# Mutating a nanobody against a Persicobacter DUF721 protein

The target is a DUF721 domain-containing protein from Persicobacter.

Target sequence: MRYKKPYEPGLRRKKDTSSVNESFAEYLKEFRLKDKYQATQVVSSWPELMGQAINSRTDKIFLNEGILYVKLNSSAMRQELAIAKQRVLEILWERFPKEIVYDVRFM

Starting nanobody, numbered sequentially along the chain: QVQLVESGGGLVQAGDSLRLSCAASGRSFIFRDLGWFRQAPGKERERVASIDPFDGSTDYADSVKGRFTISRDNAKRTLYLQMNTLKPEDTAVYYCAAERGTGGYYWGQGTQVTVSS

Co-folded model of the target and the binder:
Amino acid sequence: MRYKKPYEPGLRRKKDTSSVNESFAEYLKEFRLKDKYQATQVVSSWPELMGQAINSRTDKIFLNEGILYVKLNSSAMRQELAIAKQRVLEILWERFPKEIVYDVRFM
Amino acid sequence: QVQLVESGGGLVQAGDSLRLSCAASGRSFIFRDLGWFRQAPGKERERVASIDPFDGSTDYADSVKGRFTISRDNAKRTLYLQMNTLKPEDTAVYYCAAERGTGGYYWGQGTQVTVSS
Repeated sequence: MRYKKPYEPGLRRKKDTSSVNESFAEYLKEFRLKDKYQATQVVSSWPELMGQAINSRTDKIFLNEGILYVKLNSSAMRQELAIAKQRVLEILWERFPKEIVYDVRFM
Repeated sequence: QVQLVESGGGLVQAGDSLRLSCAASGRSFIFRDLGWFRQAPGKERERVASIDPFDGSTDYADSVKGRFTISRDNAKRTLYLQMNTLKPEDTAVYYCAAERGTGGYYWGQGTQVTVSS
């Protein structure tokens, strides 16, 4: 009497569609993690890049869709930084590609 | 990243004047608090003068008030210290400094000022 080998209960091929979906999902996750990492690095680099005079007057800072939003607690500094916006962008671009941060807005 | 190079130190006599210069690199120089520090042999490094990047307000150690003047030229990326009426007590290595925003300073390598009596 032949015993049925345990091959069939333990032998399941992975579906090709499932494997493709897993690879694509991992690709998208890595891409999104890279973007989030760079956005975090832009924000965390603000004190080092700009110095304490600006950083001590920065209430909130966040990057959204390539625009760095900077809320300042001084209307005078907001006006001065708005005038010097190109210099702020040049400082950012020394460390980050323009595709990561292409604009800065002071609020 | 800010790099700083001091110049203008030397040996002078009491009562003389001397002007120190600090050449700065880096685009953020214009936004940073800048200052001069000094360190005499056997003493801790002390702040001599500082200047605010936005309103230009200055601050001086009591020992140099009325004799030293800090100034900056953003177009030339240069910080200055005009030292008048020098005394032997002013003998030290003078350092240009830029604050880091996260605490601490960027430092130059220093320039020696020696005031003989």

All structures and effects on binding here are computed predictions, not measurements.

## p.Asp33Glu and p.Phe54Arg

In the starting design, our first reference, Asp33 in CDR1 grazes target Ala53, while Phe54 in CDR2 rests against target Ala53, Ile54, Met77 and Leu81. Once p.Asp33Glu and p.Phe54Arg are made, the binder is predicted to grip far more loosely than the reference. No reliable pose emerges; arginine probably suits this hydrophobic patch poorly.

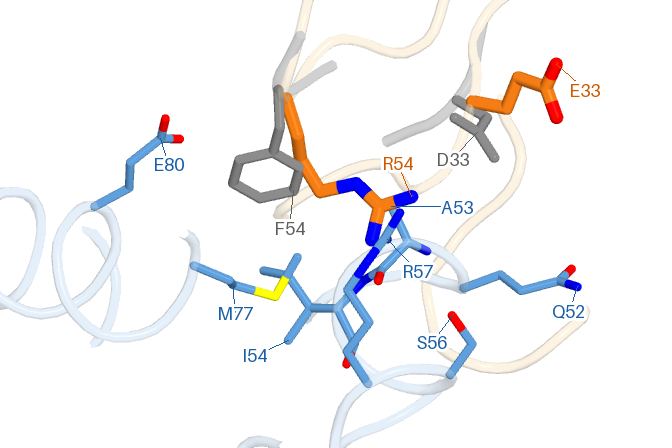
Mutations p.Phe54Arg and p.Asp33Glu overlaid on the reference pose, with old side chains gray, new ones orange, and target residues including Ala53, Ile54 and Met77 blue. Each close-up shows one of several predicted models, with close polar atoms joined by dashes; the description keeps to bonds found in a majority of the models.

## p.Phe31His and p.Phe54Ile

Phe31 in CDR1 nestles among the target's helical residues Met50, Ile54, Leu81, Ala84, Val88 and Ile91, beside the patch under binder Phe54. For the binder carrying p.Phe31His and p.Phe54Ile, predicted association is strongly disfavored relative to the reference. Its placement is uncertain, but polar histidine and smaller isoleucine plausibly cover this greasy surface less well.

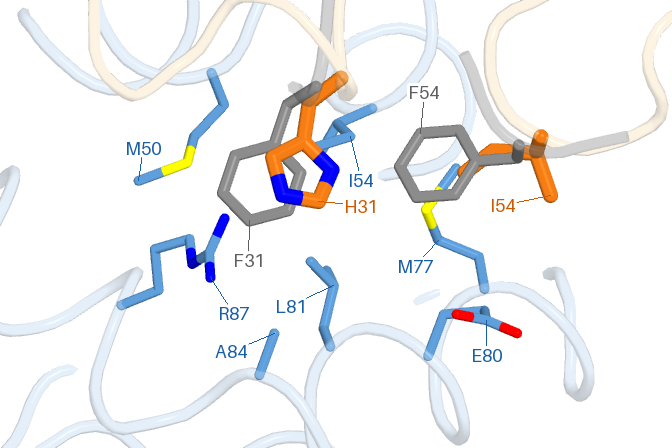
Mutations p.Phe31His and p.Phe54Ile with target Met50, Ile54, Met77 and Leu81.

## p.Phe54Leu and p.Arg100Gly

Binder Phe54 now changes alongside Arg100 in CDR3, which forms a salt bridge with target Glu48. Together, p.Phe54Leu and p.Arg100Gly appear to impair modelled binding. The new contacts cannot be trusted. Leucine may preserve part of the ring's hydrophobic packing, but glycine cannot supply the charge pair.

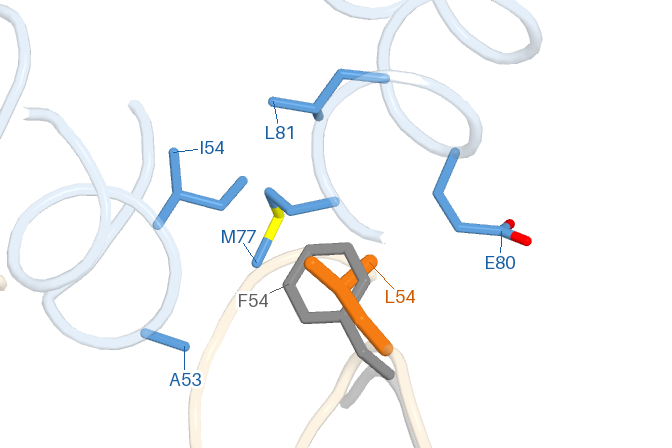
Mutation p.Phe54Leu with target Ala53, Ile54, Met77 and Leu81.

## p.Arg32Gly and p.Arg100Tyr

Arg32 in CDR1 hydrogen-bonds to the target backbone at Glu48 and Leu49 and lies against Gly51; binder Arg100 pairs with that same glutamate. For the variant with p.Arg32Gly and p.Arg100Tyr, predicted affinity falls steeply. No convincing complex forms, perhaps because both positive groups engaging this stretch of helix are gone.

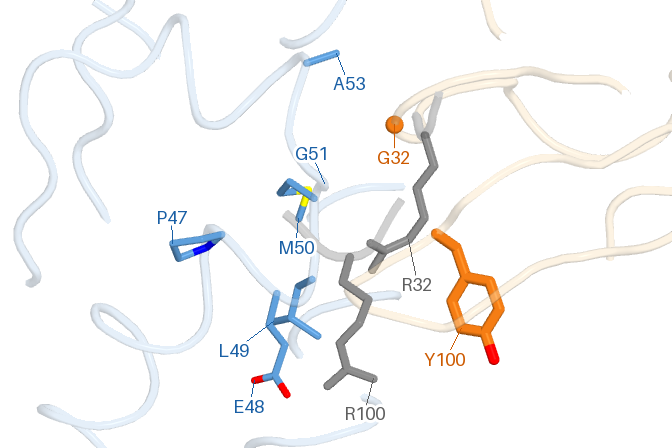
Mutations p.Arg32Gly and p.Arg100Tyr with target Glu48, Leu49 and Gly51.

## p.Arg27Lys and p.Glu99Ala

Arg27 in CDR1 lies against target Ile91 and forms salt bridges with Glu90 and Glu94. Glu99 in CDR3 contacts target Gly51 and Gln52, hydrogen-bonding to the latter's backbone. Once p.Arg27Lys and p.Glu99Ala are made, the binder is expected to grip more tightly, and it becomes the reference.

Lys27 keeps the packing and the bridge to target Glu94, loses the bridge to Glu90, and hydrogen-bonds through its backbone to target Arg87. Ala99 hardly reaches the target, while binder Asp52 gains a salt bridge with target Arg57. The loops may seat better overall, though neither mutation can be credited alone.

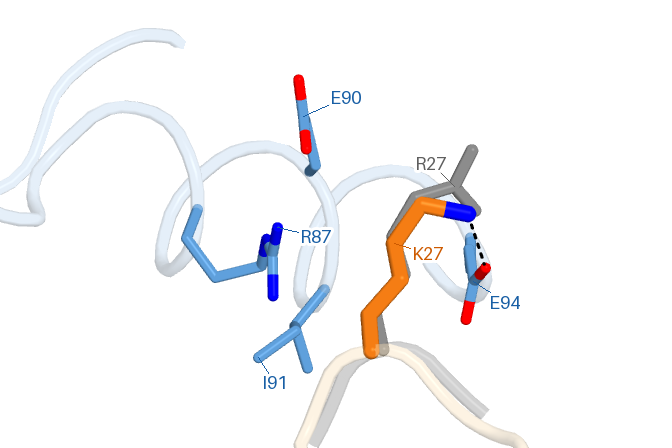
Mutation p.Arg27Lys with target Arg87, Glu90, Ile91 and Glu94.

## p.Asp33Glu and p.Arg100Lys

In this reference, binder Asp33 hydrogen-bonds to the backbone of target Ala53, and binder Arg100 still pairs with target Glu48. For the binder carrying p.Asp33Glu and p.Arg100Lys, computed association is favored over the reference, so both mutations carry forward.

Glu33 makes no stable target contact, Lys100 forms a main-chain hydrogen bond with the backbone of target Gln52, and binder Tyr106 loses its hydrogen bond to target Glu48. These contacts do not readily explain the gain. Tolerance of Glu33 here does suggest that p.Phe54Arg was the first variant's main liability.

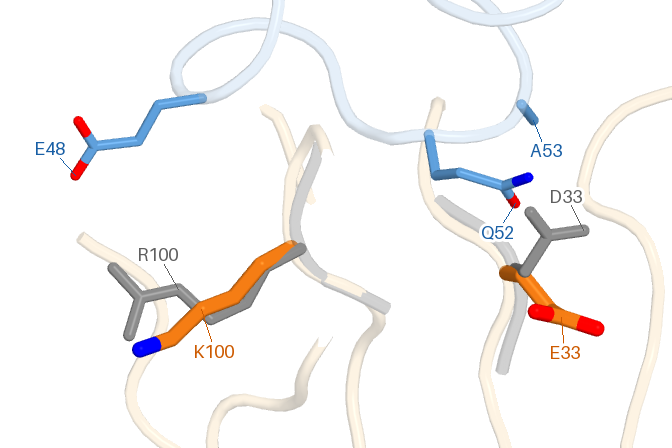
Mutations p.Arg100Lys and p.Asp33Glu with target Glu48, Gln52 and Ala53.

## p.Phe31Gly and p.Pro53Ser

Binder Phe31 occupies its hydrophobic site, now also touching target Arg87, and Pro53 in CDR2 leans on target Ala53. Together, p.Phe31Gly and p.Pro53Ser appear to impair predicted binding severely. The pose is unresolved; glycine would presumably leave the ring's site empty.

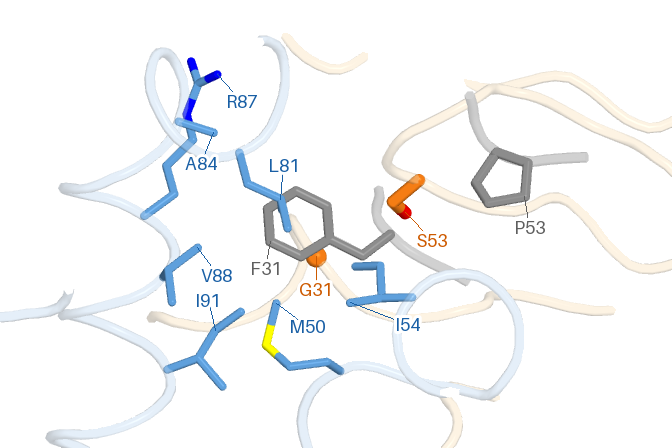
Mutations p.Phe31Gly and p.Pro53Ser with target Met50, Ile54, Leu81 and Val88.

## p.Arg32Lys and p.Gly101Ala

Binder Arg32 holds the target backbone at Glu48 and Leu49, while the backbone of Gly101 in CDR3 hydrogen-bonds to target Asn55. For the variant with p.Arg32Lys and p.Gly101Ala, computed affinity falls sharply, leaving no dependable pose. Lysine keeps the charge but may miss arginine's branched hydrogen bonding, and even a methyl group could disturb the CDR3 backbone.

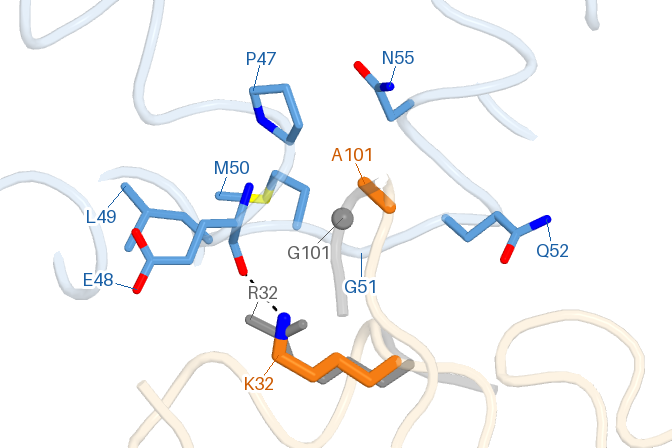
Mutations p.Arg32Lys and p.Gly101Ala with target Glu48, Leu49 and Asn55.

## p.Arg32Phe and p.Gly101Asn

The same hydrogen bonds, from binder Arg32 and Gly101, are involved here. Once p.Arg32Phe and p.Gly101Asn are made, the modelled grip is much looser than the reference's. The geometry is unclear, but phenylalanine cannot replace arginine's hydrogen bonds, and asparagine may not fit where glycine does.

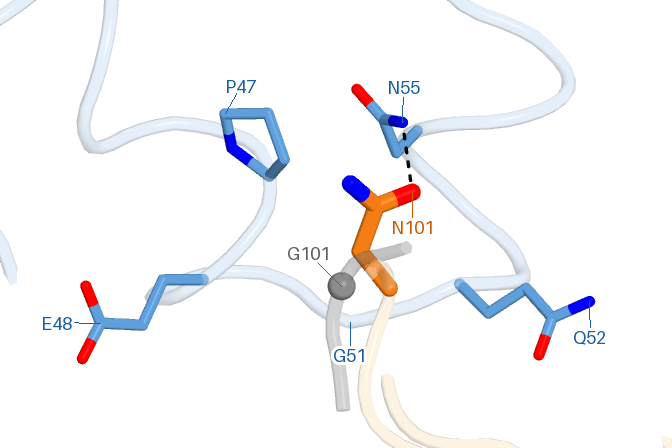
Mutation p.Gly101Asn with target Pro47, Gln52 and Asn55.

## p.Lys27Glu and p.Gly101Ile

Binder Lys27 pairs with target Glu94, and binder Gly101 bonds to target Asn55. For the binder carrying p.Lys27Glu and p.Gly101Ile, predicted association is heavily disfavored. It finds no well-defined position. The new glutamate would likely repel target Glu90 and Glu94, while branched isoleucine could crowd CDR3.

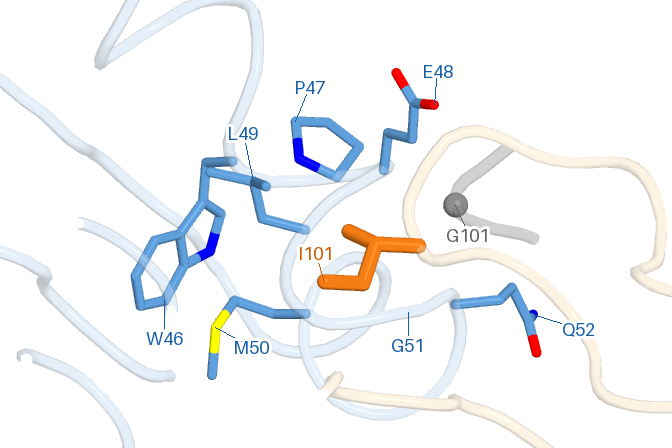
Mutation p.Gly101Ile overlaid on the reference pose, with target Trp46, Pro47 and Gly51.

## p.Phe31Tyr and p.Gly101Lys

Binder Phe31 has mostly nonpolar neighbors, whereas binder Gly101 meets target Asn55. In the prediction, p.Phe31Tyr with p.Gly101Lys appears to impair binding greatly. No trustworthy contacts result. Burying a hydroxyl could be costly, although replacing the glycine might account for the loss by itself.

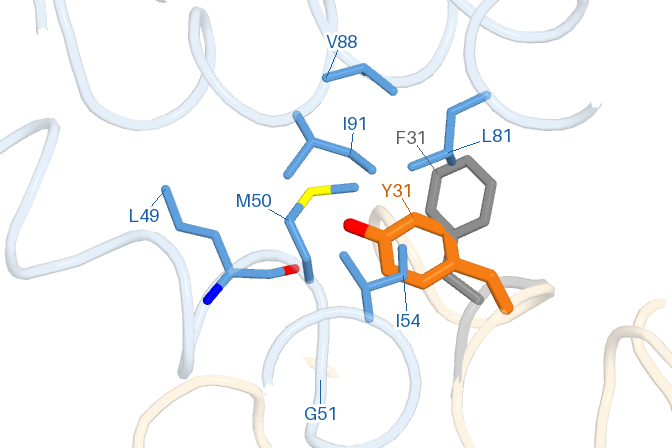
Mutation p.Phe31Tyr overlaid on the reference pose, with target Met50, Ile54 and Val88.

## p.Arg32Gln and p.Pro53Glu

Binder Arg32 and Pro53 sit against target Gly51 and Ala53, respectively. For the variant with p.Arg32Gln and p.Pro53Glu, expected affinity falls far below the reference's. The arrangement is uncertain. Shorter, neutral glutamine may miss the target backbone, and glutamate swaps a rigid nonpolar contact for a flexible charge.

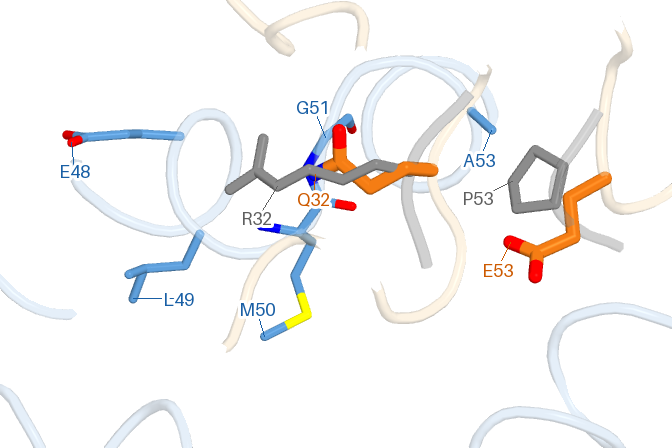
Mutations p.Arg32Gln and p.Pro53Glu with target Glu48, Leu49, Gly51 and Ala53.

## p.Ser28Ile and p.Phe31Leu

Ser28 in CDR1 touches target Ile91, which also borders binder Phe31. Once p.Ser28Ile and p.Phe31Leu are made, the binder is predicted to hold on far more loosely, with no settled pose. Hydrophobicity alone seems insufficient: leucine may underfill the site, or isoleucine may be too bulky beside it.

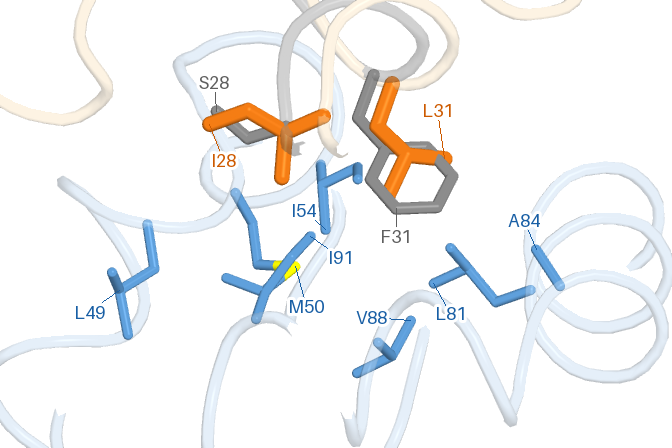
Mutations p.Phe31Leu and p.Ser28Ile with target Met50, Leu81, Val88 and Ile91.

## p.Lys27Arg and p.Tyr106His

Binder Lys27 bonds to target Arg87 and Glu94, while Tyr106 in CDR3 only brushes target Glu48. For the binder carrying p.Lys27Arg and p.Tyr106His, modelled association is strongly disfavored relative to the reference.

Arg27 retains the packing and the salt bridge but lacks the backbone bond to target Arg87, and His106 has no persistent contact. CDR3 also rearranges: Lys100 loses its bond to target Gln52, Ala99 settles against that residue, and Gly101 gains a backbone bond with target Pro47. This fits a preference for lysine at binder position 27, though Tyr106 may equally matter by supporting CDR3.

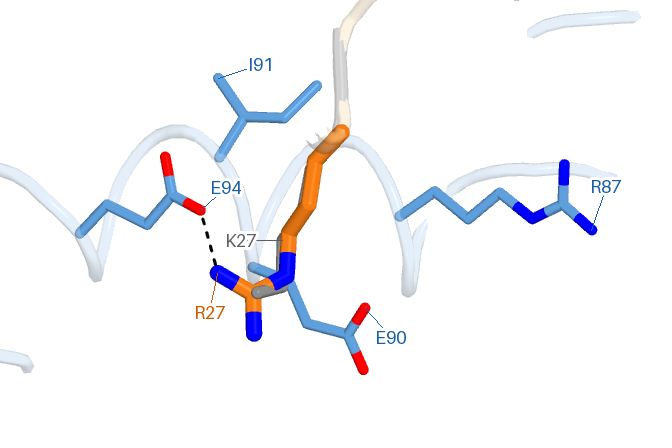
Mutation p.Lys27Arg with target Arg87, Glu90, Ile91 and Glu94.

## p.Gly101Tyr and p.Tyr106Phe

Within CDR3, Gly101 bonds to target Asn55 and Tyr106 skims target Glu48. Combining p.Gly101Tyr with p.Tyr106Phe appears to impair computed binding drastically. The binder cannot be placed reliably. A ring in place of glycine seems the likelier cause, though the lost hydroxyl may contribute.

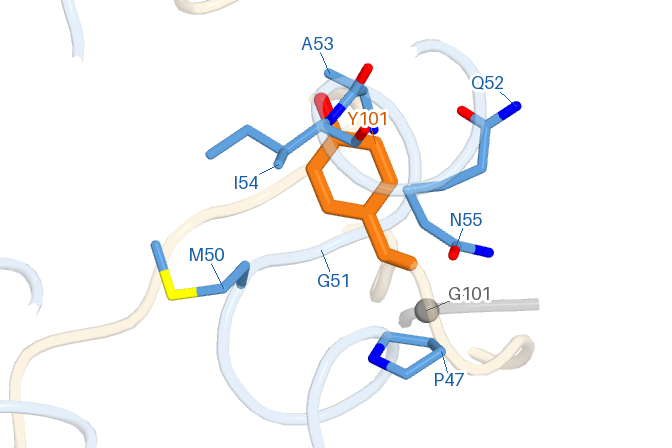
Mutation p.Gly101Tyr overlaid on the reference pose, with target Pro47, Gly51 and Asn55.

## p.Lys27Trp and p.Phe31Trp

Binder Lys27 and Phe31 both touch target Ile91, one beside the glutamates and the other in the hydrophobic site. For the variant with p.Lys27Trp and p.Phe31Trp, predicted affinity plunges. No clear pose remains; one indole forfeits a salt bridge, and the other may overfill the site.

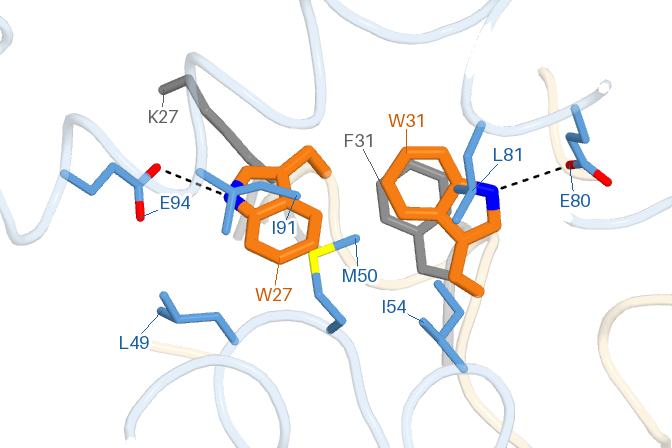
Mutations p.Phe31Trp and p.Lys27Trp with target Met50, Leu81, Ile91 and Glu94.

## p.Ser28Arg and p.Ile30Trp

In CDR1, Ser28 rests on target Ile91 and Ile30 on target Arg87. Once p.Ser28Arg and p.Ile30Trp are made, the expected grip is much weaker than the reference's. Contacts cannot be assigned, but the added bulk could keep CDR1 from lying against the helix.

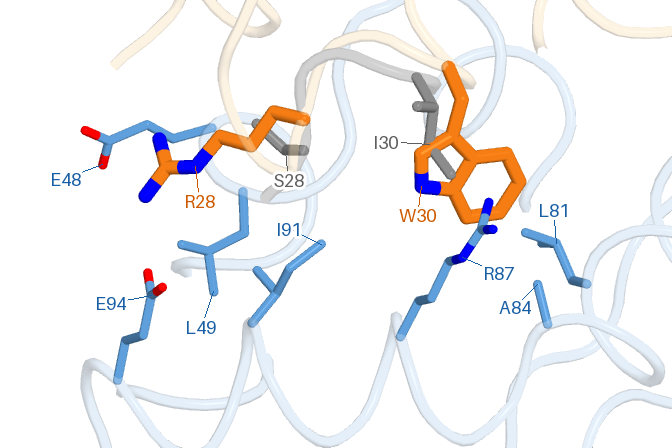
Mutations p.Ser28Arg and p.Ile30Trp with target Ala84, Arg87, Ile91 and Glu94.

## p.Arg32Ile and p.Gly101Leu

Binder Arg32 and Gly101 provide hydrogen bonds to the target backbone and target Asn55, respectively. For the binder carrying p.Arg32Ile and p.Gly101Leu, computed association is greatly disfavored. The complex is poorly defined. Isoleucine's side chain cannot donate hydrogen bonds, and leucine may obstruct CDR3's close approach.

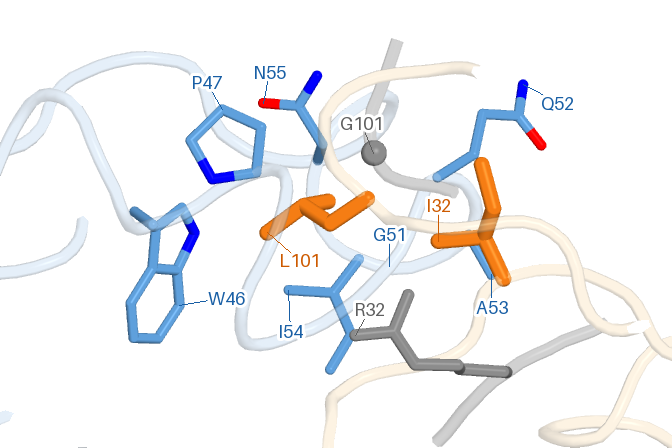
Mutations p.Gly101Leu and p.Arg32Ile overlaid on the reference pose, with target Pro47, Gly51 and Asn55.

## p.Ala99Asp and p.Lys100Arg

Binder Ala99 scarcely meets target Gly51 and Gln52, while binder Lys100 bonds backbone to backbone with that glutamine. Together, p.Ala99Asp and p.Lys100Arg appear to improve predicted binding, and this variant becomes the reference.

Asp99 lies against target Gln52 and hydrogen-bonds to its backbone, whereas Arg100 only grazes target Pro47 and Glu48. Binder Thr102 gains packing against target Glu48, and binder Gly101 loses its bond to target Asn55. The short carboxylate may suit an exposed backbone amide at the start of the target helix, although its effect is not isolated.

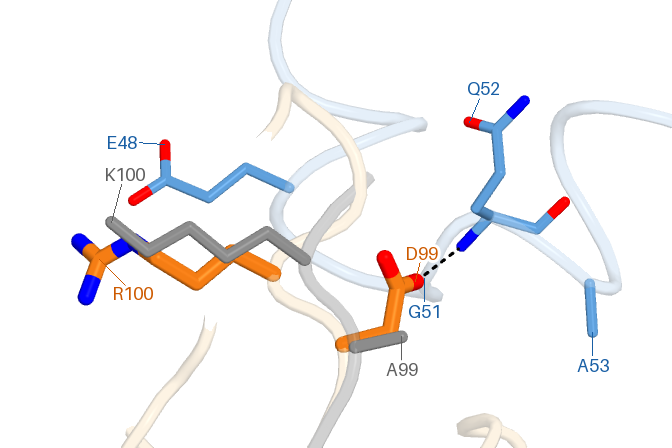
Mutations p.Ala99Asp and p.Lys100Arg with target Glu48, Gly51, Gln52 and Ala53.

## The design with p.Arg27Lys, p.Asp33Glu and p.Glu99Asp

This last reference is the best design overall, with predicted binding far better than the starting nanobody's. Position 100 has returned to its original arginine.

Final sequence: QVQLVESGGGLVQAGDSLRLSCAASGKSFIFRELGWFRQAPGKERERVASIDPFDGSTDYADSVKGRFTISRDNAKRTLYLQMNTLKPEDTAVYYCAADRGTGGYYWGQGTQVTVSS

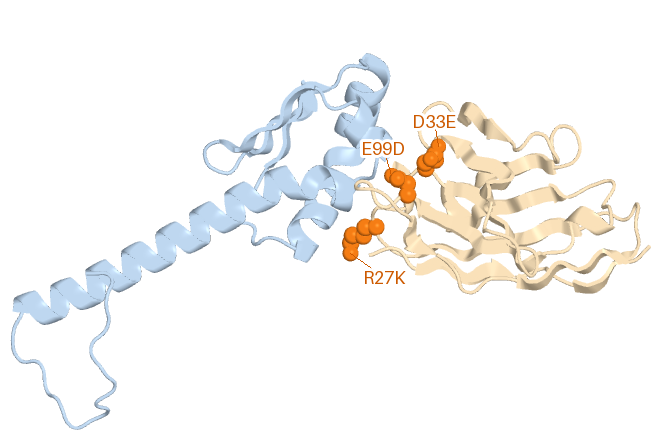
The final complex, with the target pale blue, the binder pale orange, and the side chains from p.Arg27Lys, p.Asp33Glu and p.Glu99Asp as orange spheres.

## What this target wants from a binder

The predictions favor a hydrophobic center built from binder Phe31 and Phe54, covering target Met50, Ile54, Met77, Leu81, Val88 and Ile91. Binder Arg32 adds hydrogen bonds to the target backbone, and Ser28, Ile30 and Pro53 supply compact packing. Every variant altering these residues fares worse, although paired mutations leave their individual shares uncertain.

Around that center, the favored design places binder Lys27 by target Glu94, binder Asp52 by target Arg57, and binder Asp99 at the backbone of target Gln52. Binder position 100 accommodates lysine or arginine, depending on its neighbors. Glycine is favored at binder position 101, probably for its size or flexibility, since its bond to target Asn55 seems dispensable.

The predictions argue against resizing either phenylalanine or making it polar, replacing Arg32 even with lysine, facing the target's Glu90 and Glu94 with another acid, or adding bulk at binder positions 28, 30 and 101. They also favor keeping binder Tyr106, however little it touches the target.